A binder for this site had to solve a problem of mixed chemistry. The target, a DUF4403 family protein from Seongchinamella, presented strands bearing nonpolar side chains (methionine and leucine) among glutamates, glutamines and an arginine. Covering the former meant also accommodating charged and polar groups that would otherwise be satisfied by water.

Target sequence: MALLAGLCLTGAVYAAFTTTVPVSEQLAGDVAVSSFPVAVAVDEFKLLLTEPQVMFLDAERIGLGVRLQAYDHRPAEGIAVSETGRAMLSGRVAWDAGSREVVLHEPLLEQLVFDRENSVTRQFSGLLQAEWSQRVSKPIRSQLPPHPYLQPFRGNIADIRYDGRHISLVLVY

Starting nanobody sequence: QVQLVESGGGLVQAEGSLRLSCLVSGDISNVRAIGWYRQAPGKQREFVARIFKGDWIEYADSVRGRFTISKDNSKKTLYLQMGSLQPEDTAVYYCRLRTDDDYWGQGTQVTVSS

Backbone model:
């Protein structure tokens, strides 16, 4: 009985401990900055993504807005073409505990706008929209941002949830 | 502390146009989003259009291409330009401002006759 009582007190201290850390819309964007810039090759063009902003769209979907620069840099032609704009994606955020990735399910390209409207930006827009259509709603996956704010929690994240007001990091110790 | 006053509602024929205004007063630091919602008789209030911090704009599918949201920061006014109006656009239109708190106006009636 005394040994069991001692184990119960110790067990209460070391029993499975679950807690949540709320992440606001602004904090989520600030944390996301550490994963940028991101460079992507799209057909003959390169796409540089910067300046992330997280937006809570509704009870199920989160938006991610980014600045973009699309450019074609081919020495053989001797002409560098660069155009800037912005894009917004949306999706249902989840956590893949096995791969330890943030997952955006049912992604939608909500907005794609170049700062200028010309034949080059229409070509870039067409190629990006075609590339997007090829995904056929394939989830977007990303490693957890390397931001110092997340470092104390990184190994203990069991789930990431979203309810329209906050992203919640579910931690198990 | 924040007040929202909608105006510009009224009766309009189908295919007509109408411009709504929302005057914002009070402390508007840390605005995260401002936008328009509507509620038709017997229906849930639904999203129409909004502007997020950073000037990102989102439209509901039912209004995309027909409605234009804009703001004038010097006048502290949010606008909704509604074009190609149809009877199903008949509703009370509400202005909503989101900071750390959530603010709603009292609404303005829009009625589209066939």
């Amino acid at each position: 009985m005394a040994l069991l009582a001692g184990l119960c007190l110790t067990g209460a201290v070391y029993a499975a401990f679950t807690t949540t850390v709320p992440v606001s819309e602004q904090l989520a964007g600030d944390v996301a900055v550490s994963s940028f810039p991101v460079a992507v090759a799209v057909d003959e063009f390169k796409l540089l993504l910067t300046e992330p902003q997280v937006m809570f769209l509704d009870a199920e979907r989160i938006g991610l807005g980014v600045r973009l620069q699309a450019y074609d840099h081919r020495p053989a032609e001797g002409i560098a073409v660069s155009e800037t704009g912005r894009a917004m994606l949306s999706g249902r955020v989840a956590w893949d505990a096995g791969s330890r990735e943030v997952v955006l399910h049912e992604p939608l390209l909500e907005q794609l706008v170049f700062d200028r409207e010309n034949s080059v930006t229409r070509q870039f827009s067409g190629l990006l929209q075609a590339e997007w259509s090829q995904r056929v709603s394939k989830p977007i996956r990303s490693q957890l941002p390397p931001h110092p704010y997340l470092q104390p929690f990184r190994g203990n994240i069991a789930d990431i949830r979203y309810d329209g007001r906050h992203i919640s990091l579910v931690l198990v110790y | 502390q924040v007040q929202l006053v909608e105006s510009g509602g009224g009766l309009v024929q189908a295919e007509g146009s109408l411009r709504l205004s929302c005057l914002v007063s009070g402390d508007i630091s840390n605005v995260r989003a401002i936008g328009w919602y509507r509620q038709a008789p017997g229906k849930q209030r639904e999203f129409v259009a909004r502007i997020f911090k950073g000037d990102w704009i989102e439209y509901a599918d039912s209004v995309r291409g027909r409605f234009t949201i804009s703001k004038d920061n010097s006048k502290k006014t949010l606008y909704l330009q509604m074009g190609s109006l149809q009877p199903e656009d008949t509703a009370v239109y509400y202005c909503r401002l989101r900071t750390d708190d959530d603010y709603w106006g009292q609404g303005t009636q829009v009625t589209v006759s066939s």

All structures and binding effects described here were computed, and none was measured. Residues are numbered sequentially along each chain, not by an antibody scheme. The nanobody initially engaged the target mainly through its CDR2 loop, and each variant was compared with the parent sequence, the best design up to that point.

The first mutation, F52G, removed a CDR2 ring that lay against target Met55 and Leu57. The variant scored far below the parent and could not be placed on the target with confidence. Glycine probably left this nonpolar patch uncovered and may also have loosened the loop.

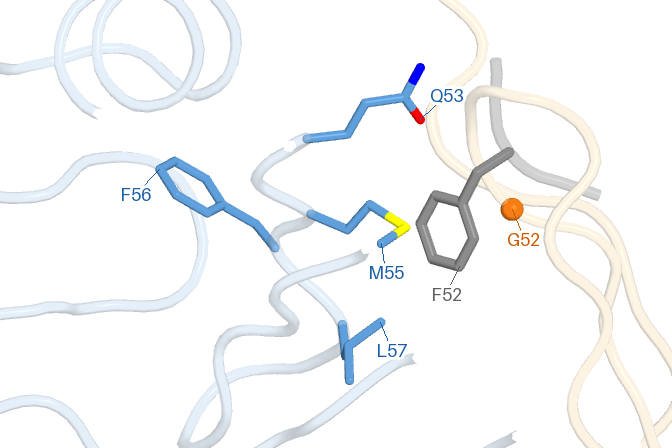
F52G near target Met55, Phe56 and Leu57, with the old side chain gray, the new one orange and target residues blue. Dashes in these pictures mark polar contacts in a single prediction; the discussion ignores those that don't recur across predictions.

E58I replaced a CDR2 glutamate that sat close to another negative charge, target Glu110. The modelled interface improved. Ile58 rested against target Met88 and Glu110, so the mutation probably both relieved repulsion and added nonpolar contact. It entered the parent sequence.

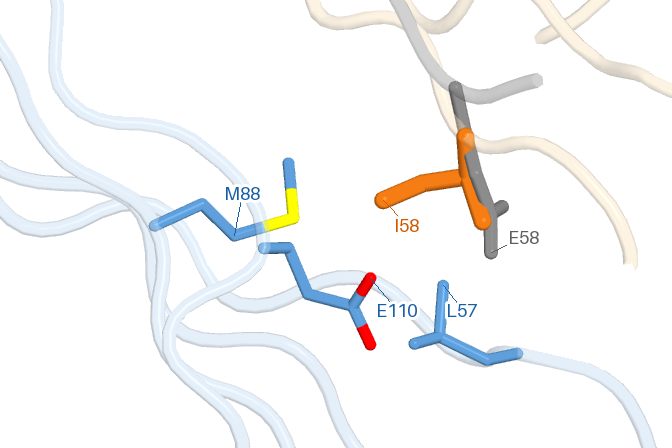
E58I beside target Leu57, Met88 and Glu110.

In CDR1, R32Y exchanged an arginine that only grazed target Glu25. This variant was predicted to bind better and became the parent. Tyr32 lay against Gln26 in a target helix, suggesting that a bulky, uncharged side chain suited this spot better than a flexible, charged one.

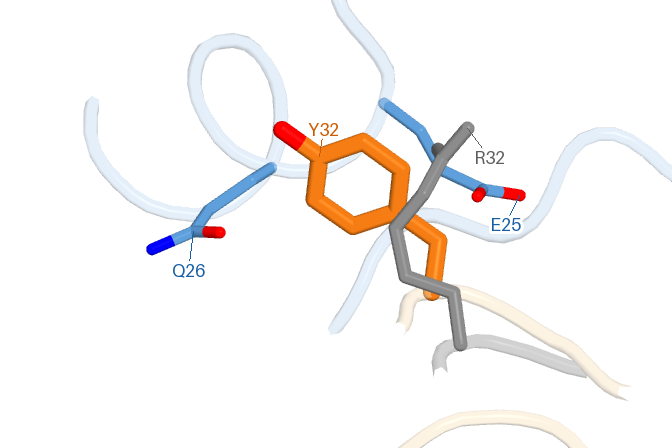
R32Y with target Glu25 and Gln26.

F52K and D55V were introduced together. Binder Phe52 had covered target Met55, Phe56 and Leu57, while the backbone of Asp55 hydrogen-bonded to target Arg86. The modelled interface deteriorated sharply. Lys52 formed a salt bridge with target Glu25 and still touched Met55, but no longer Leu57. Val55 leaned on target Arg86, and the backbone bonds from binder Lys53 and Gly54 disappeared. New polar contacts apparently could not make up for these losses, although neither mutation could be blamed alone.

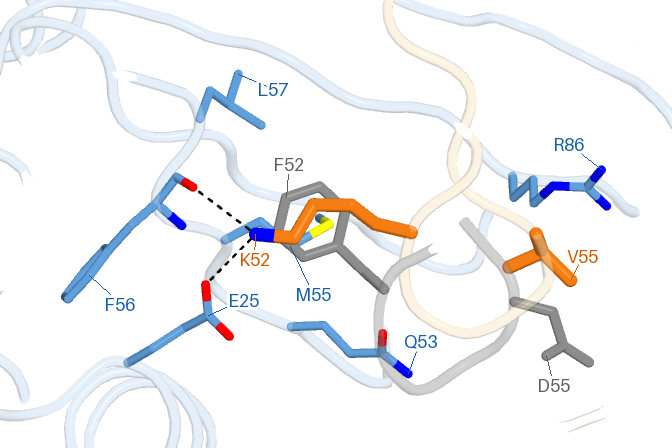
F52K and D55V among target Glu25, Met55, Phe56, Leu57 and Arg86.

W56D altered the CDR2 tryptophan that spread across target Met55, Gly65, Arg86, Ala87 and Met88. It was predicted to be strongly deleterious, and no reliable binding arrangement emerged. A short, charged side chain was presumably a poor substitute for the broad indole on this largely nonpolar surface.

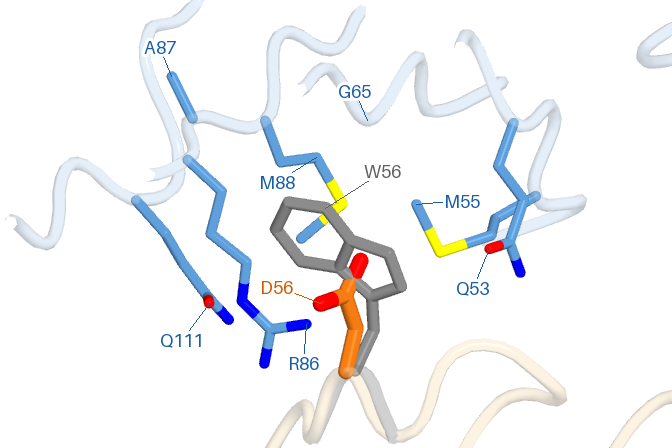
W56D laid onto the parent's pose, near target Met55, Gly65, Arg86, Ala87 and Met88.

F52I replaced the ring over target Met55, Phe56 and Leu57 with a branched aliphatic group. The variant scored well below the parent. The nanobody shifted, and of these partners Ile52 retained only Met55. Hydrophobicity alone thus seemed insufficient, and the reach and flat shape of phenylalanine probably mattered.

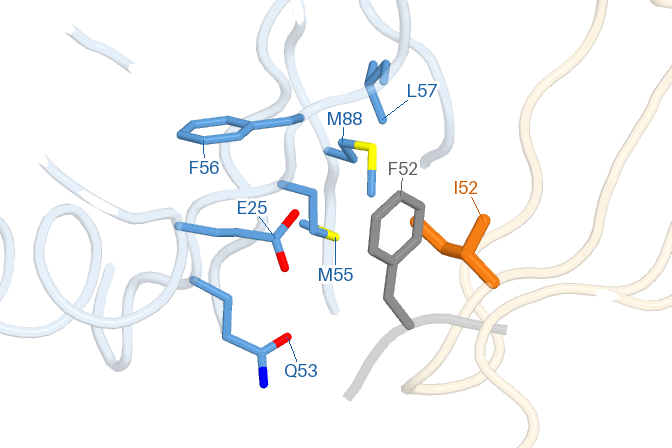
F52I with target Met55, Phe56 and Leu57.

W56V put a small nonpolar residue in place of the indole lying between target Met55 and Met88. Predicted binding was much worse, with no dependable placement on the target. Since valine and aspartate fared alike, the likely common cause was the loss of a large contact surface.

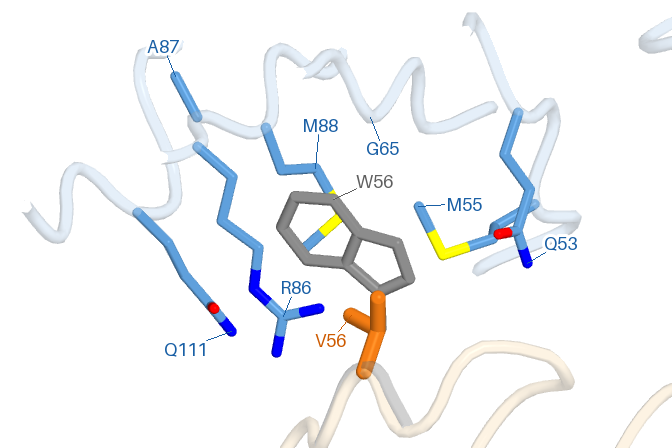
W56V superimposed on the parent's pose, with target Met55, Gly65, Arg86 and Met88.

The next variant combined I58A and R98D. Binder Ile58 had contacted target Met88, and Arg98 in CDR3 had formed a salt bridge with target Glu25. The modelled interface deteriorated. In a shifted pose, Ala58 merely brushed target Leu57, and Asp98 brought a like charge toward Glu25. Lost packing and charge reversal were both plausible causes, but could not be separated.

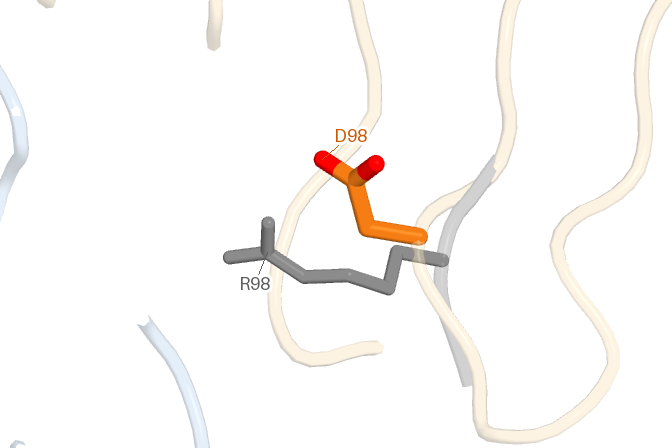
R98D with the old binder laid onto the new pose and no target residue near enough to be drawn.

Y32L replaced the CDR1 ring resting on target Gln26. The mutation was predicted to be neutral, and the parent kept Tyr32. Leu32 made only glancing contact with target Glu25 and Gln26. The earlier gain at this position may therefore have owed more to replacing arginine than to aromatic packing.

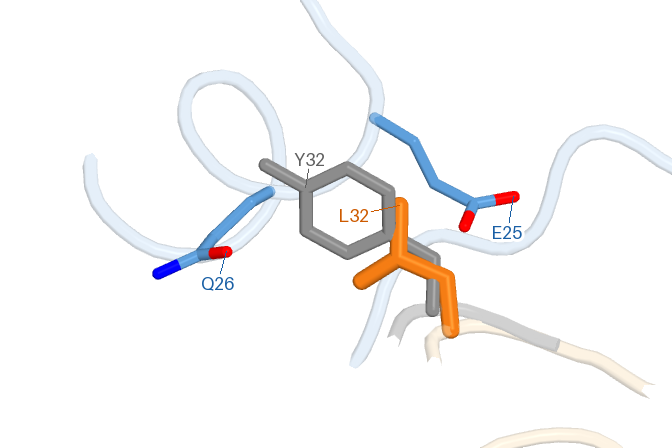
Y32L next to target Glu25 and Gln26.

D55Y changed the CDR2 aspartate whose backbone bonded to target Arg86. This variant scored below the parent. Tyr55 packed against that arginine, but the nanobody moved and lost the backbone hydrogen bonds made by Lys53, Gly54 and Asp55. Aspartate may have supported a loop shape that mattered more than the added contact.

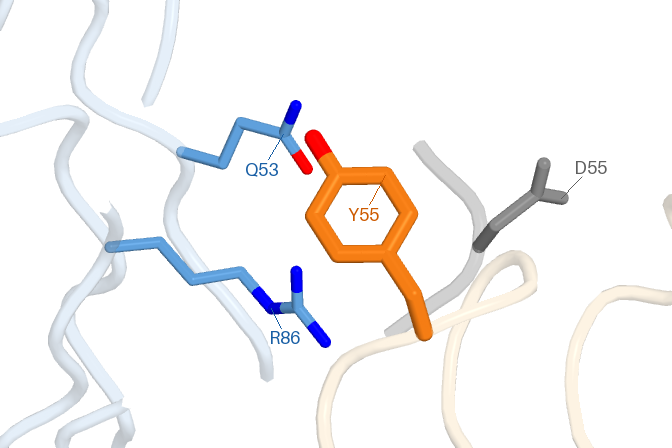
D55Y with target Gln53 and Arg86.

G54P altered the neighboring glycine, also bonded to target Arg86 through its backbone. It was predicted to be highly deleterious, and the position of the nanobody became uncertain. Proline lacks an amide hydrogen and cannot adopt many conformations open to glycine, so it probably distorted the turn.

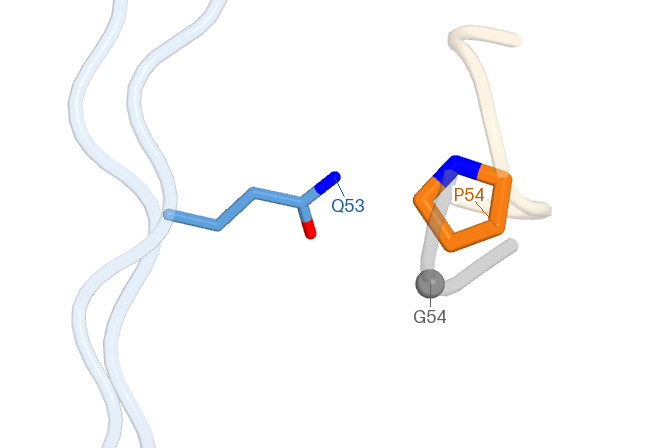
G54P near target Gln53.

I58M was paired with D102E. Binder Ile58 had touched target Met88, and Asp102 in CDR3 had formed a salt bridge with target Arg165. The variant was predicted to bind better, and both mutations were carried forward. Met58 reached target Leu57 as well as Met88, whereas Glu102 had no persistent partner. The longer reach of methionine offered a likely explanation, although neither mutation was tested alone.

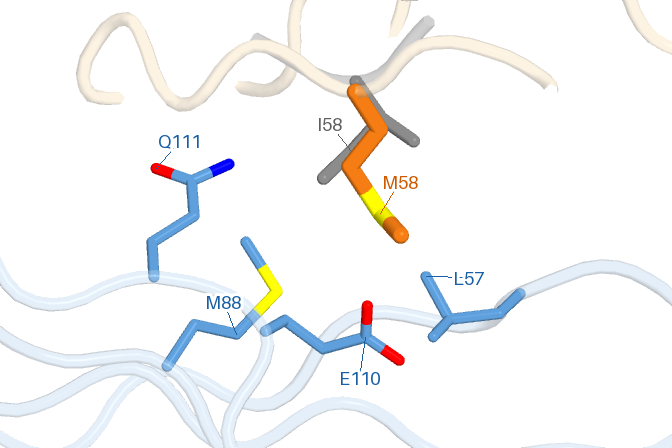
I58M among target Leu57, Met88, Glu110 and Gln111.

R50Y and I57M changed two CDR2 residues: Arg50 had skimmed target Leu57, and the backbone of Ile57 had bonded to target Gln111. The pair scored far below the parent. Tyr50 found no lasting contact, and Met57 only just reached Gln111. Losing the backbone bond may have contributed, but these modest contact changes did not fully explain so large an effect.

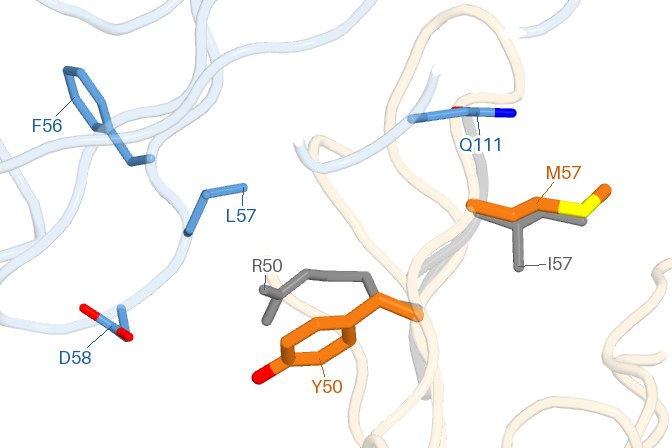
R50Y and I57M with target Phe56, Leu57, Asp58 and Gln111.

M58N substituted a polar amide for the side chain spanning target Leu57 and Met88. The modelled interface deteriorated greatly. Asn58 lost target Met88 and scarcely met Leu57. As with the original glutamate, a polar group seemed less suited to this patch than a sizeable nonpolar one.

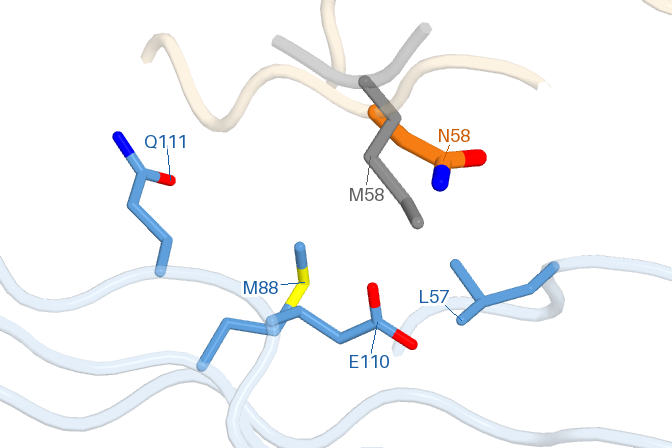
M58N beside target Leu57, Met88 and Glu110.

G54T and I57L changed residues whose backbones bonded to target Arg86 and Gln111, respectively. The variant was predicted to bind much worse. Leu57 of the binder kept its bond and Thr54 touched target Gln53, but the backbone bonds from binder positions 53 to 55 were lost, while CDR3 gained polar contacts. Together with the proline result, this suggested that the turn needed glycine, though I57L could also have contributed.

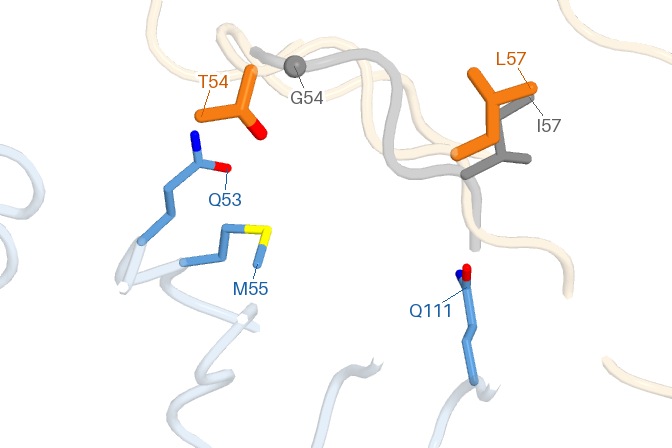
G54T and I57L with target Gln53, Met55 and Gln111.

R98Y removed the CDR3 arginine that paired with target Glu25 and hydrogen-bonded to the backbone of target Phe56. The mutation was predicted to be strongly deleterious. Tyr98 made no consistent contact, probably because a neutral ring could not reproduce the charge and hydrogen bonding of the guanidinium group.

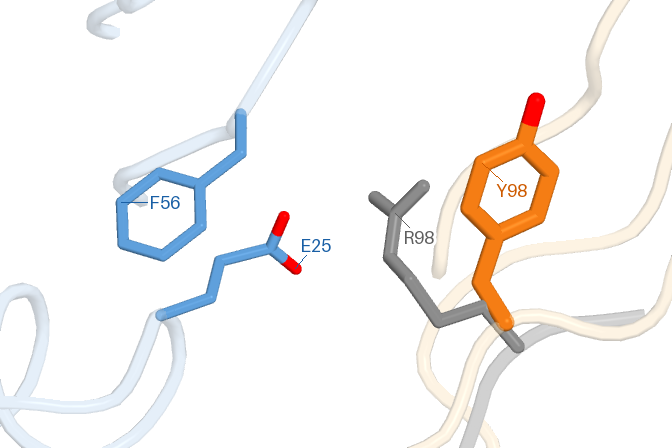
R98Y near target Glu25 and Phe56.

The best design carried R32Y, E58M (by way of isoleucine) and D102E. It scored far above the starting nanobody, although its modelled interface was only moderately confident.

Final sequence: QVQLVESGGGLVQAEGSLRLSCLVSGDISNVYAIGWYRQAPGKQREFVARIFKGDWIMYADSVRGRFTISKDNSKKTLYLQMGSLQPEDTAVYYCRLRTDDEYWGQGTQVTVSS

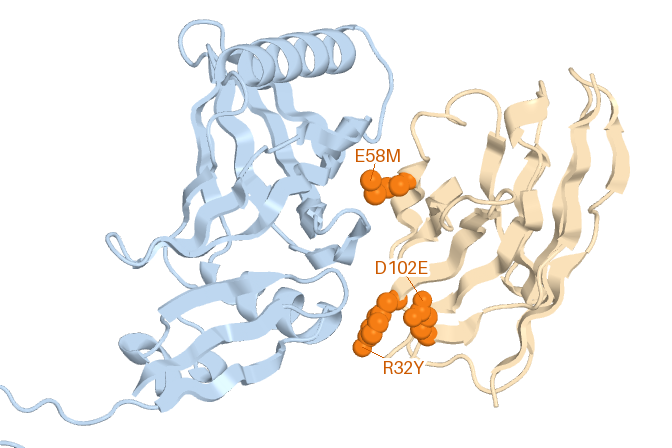
The final complex, with the target pale blue, the binder pale orange and side chains that differ from the start as orange spheres.

Overall, the predictions favored a nonpolar CDR2 core: binder Phe52 over target Met55, Phe56 and Leu57, Trp56 across the strands around target Met55 and Met88, and methionine or isoleucine at binder position 58 against target Met88. They also favored keeping Gly54 and Asp55 in a loop whose backbone bonded to target Gln53, Arg86 and Gln111. Beside this core, Arg98 supplied a positive partner for target Glu25, and binder position 32 accepted either tyrosine or leucine. The changes they disfavored were shrinking the two core aromatics, placing a polar or acidic residue at position 58, removing the charge at position 98, and gaining side-chain contacts at the expense of the loop's backbone hydrogen bonds.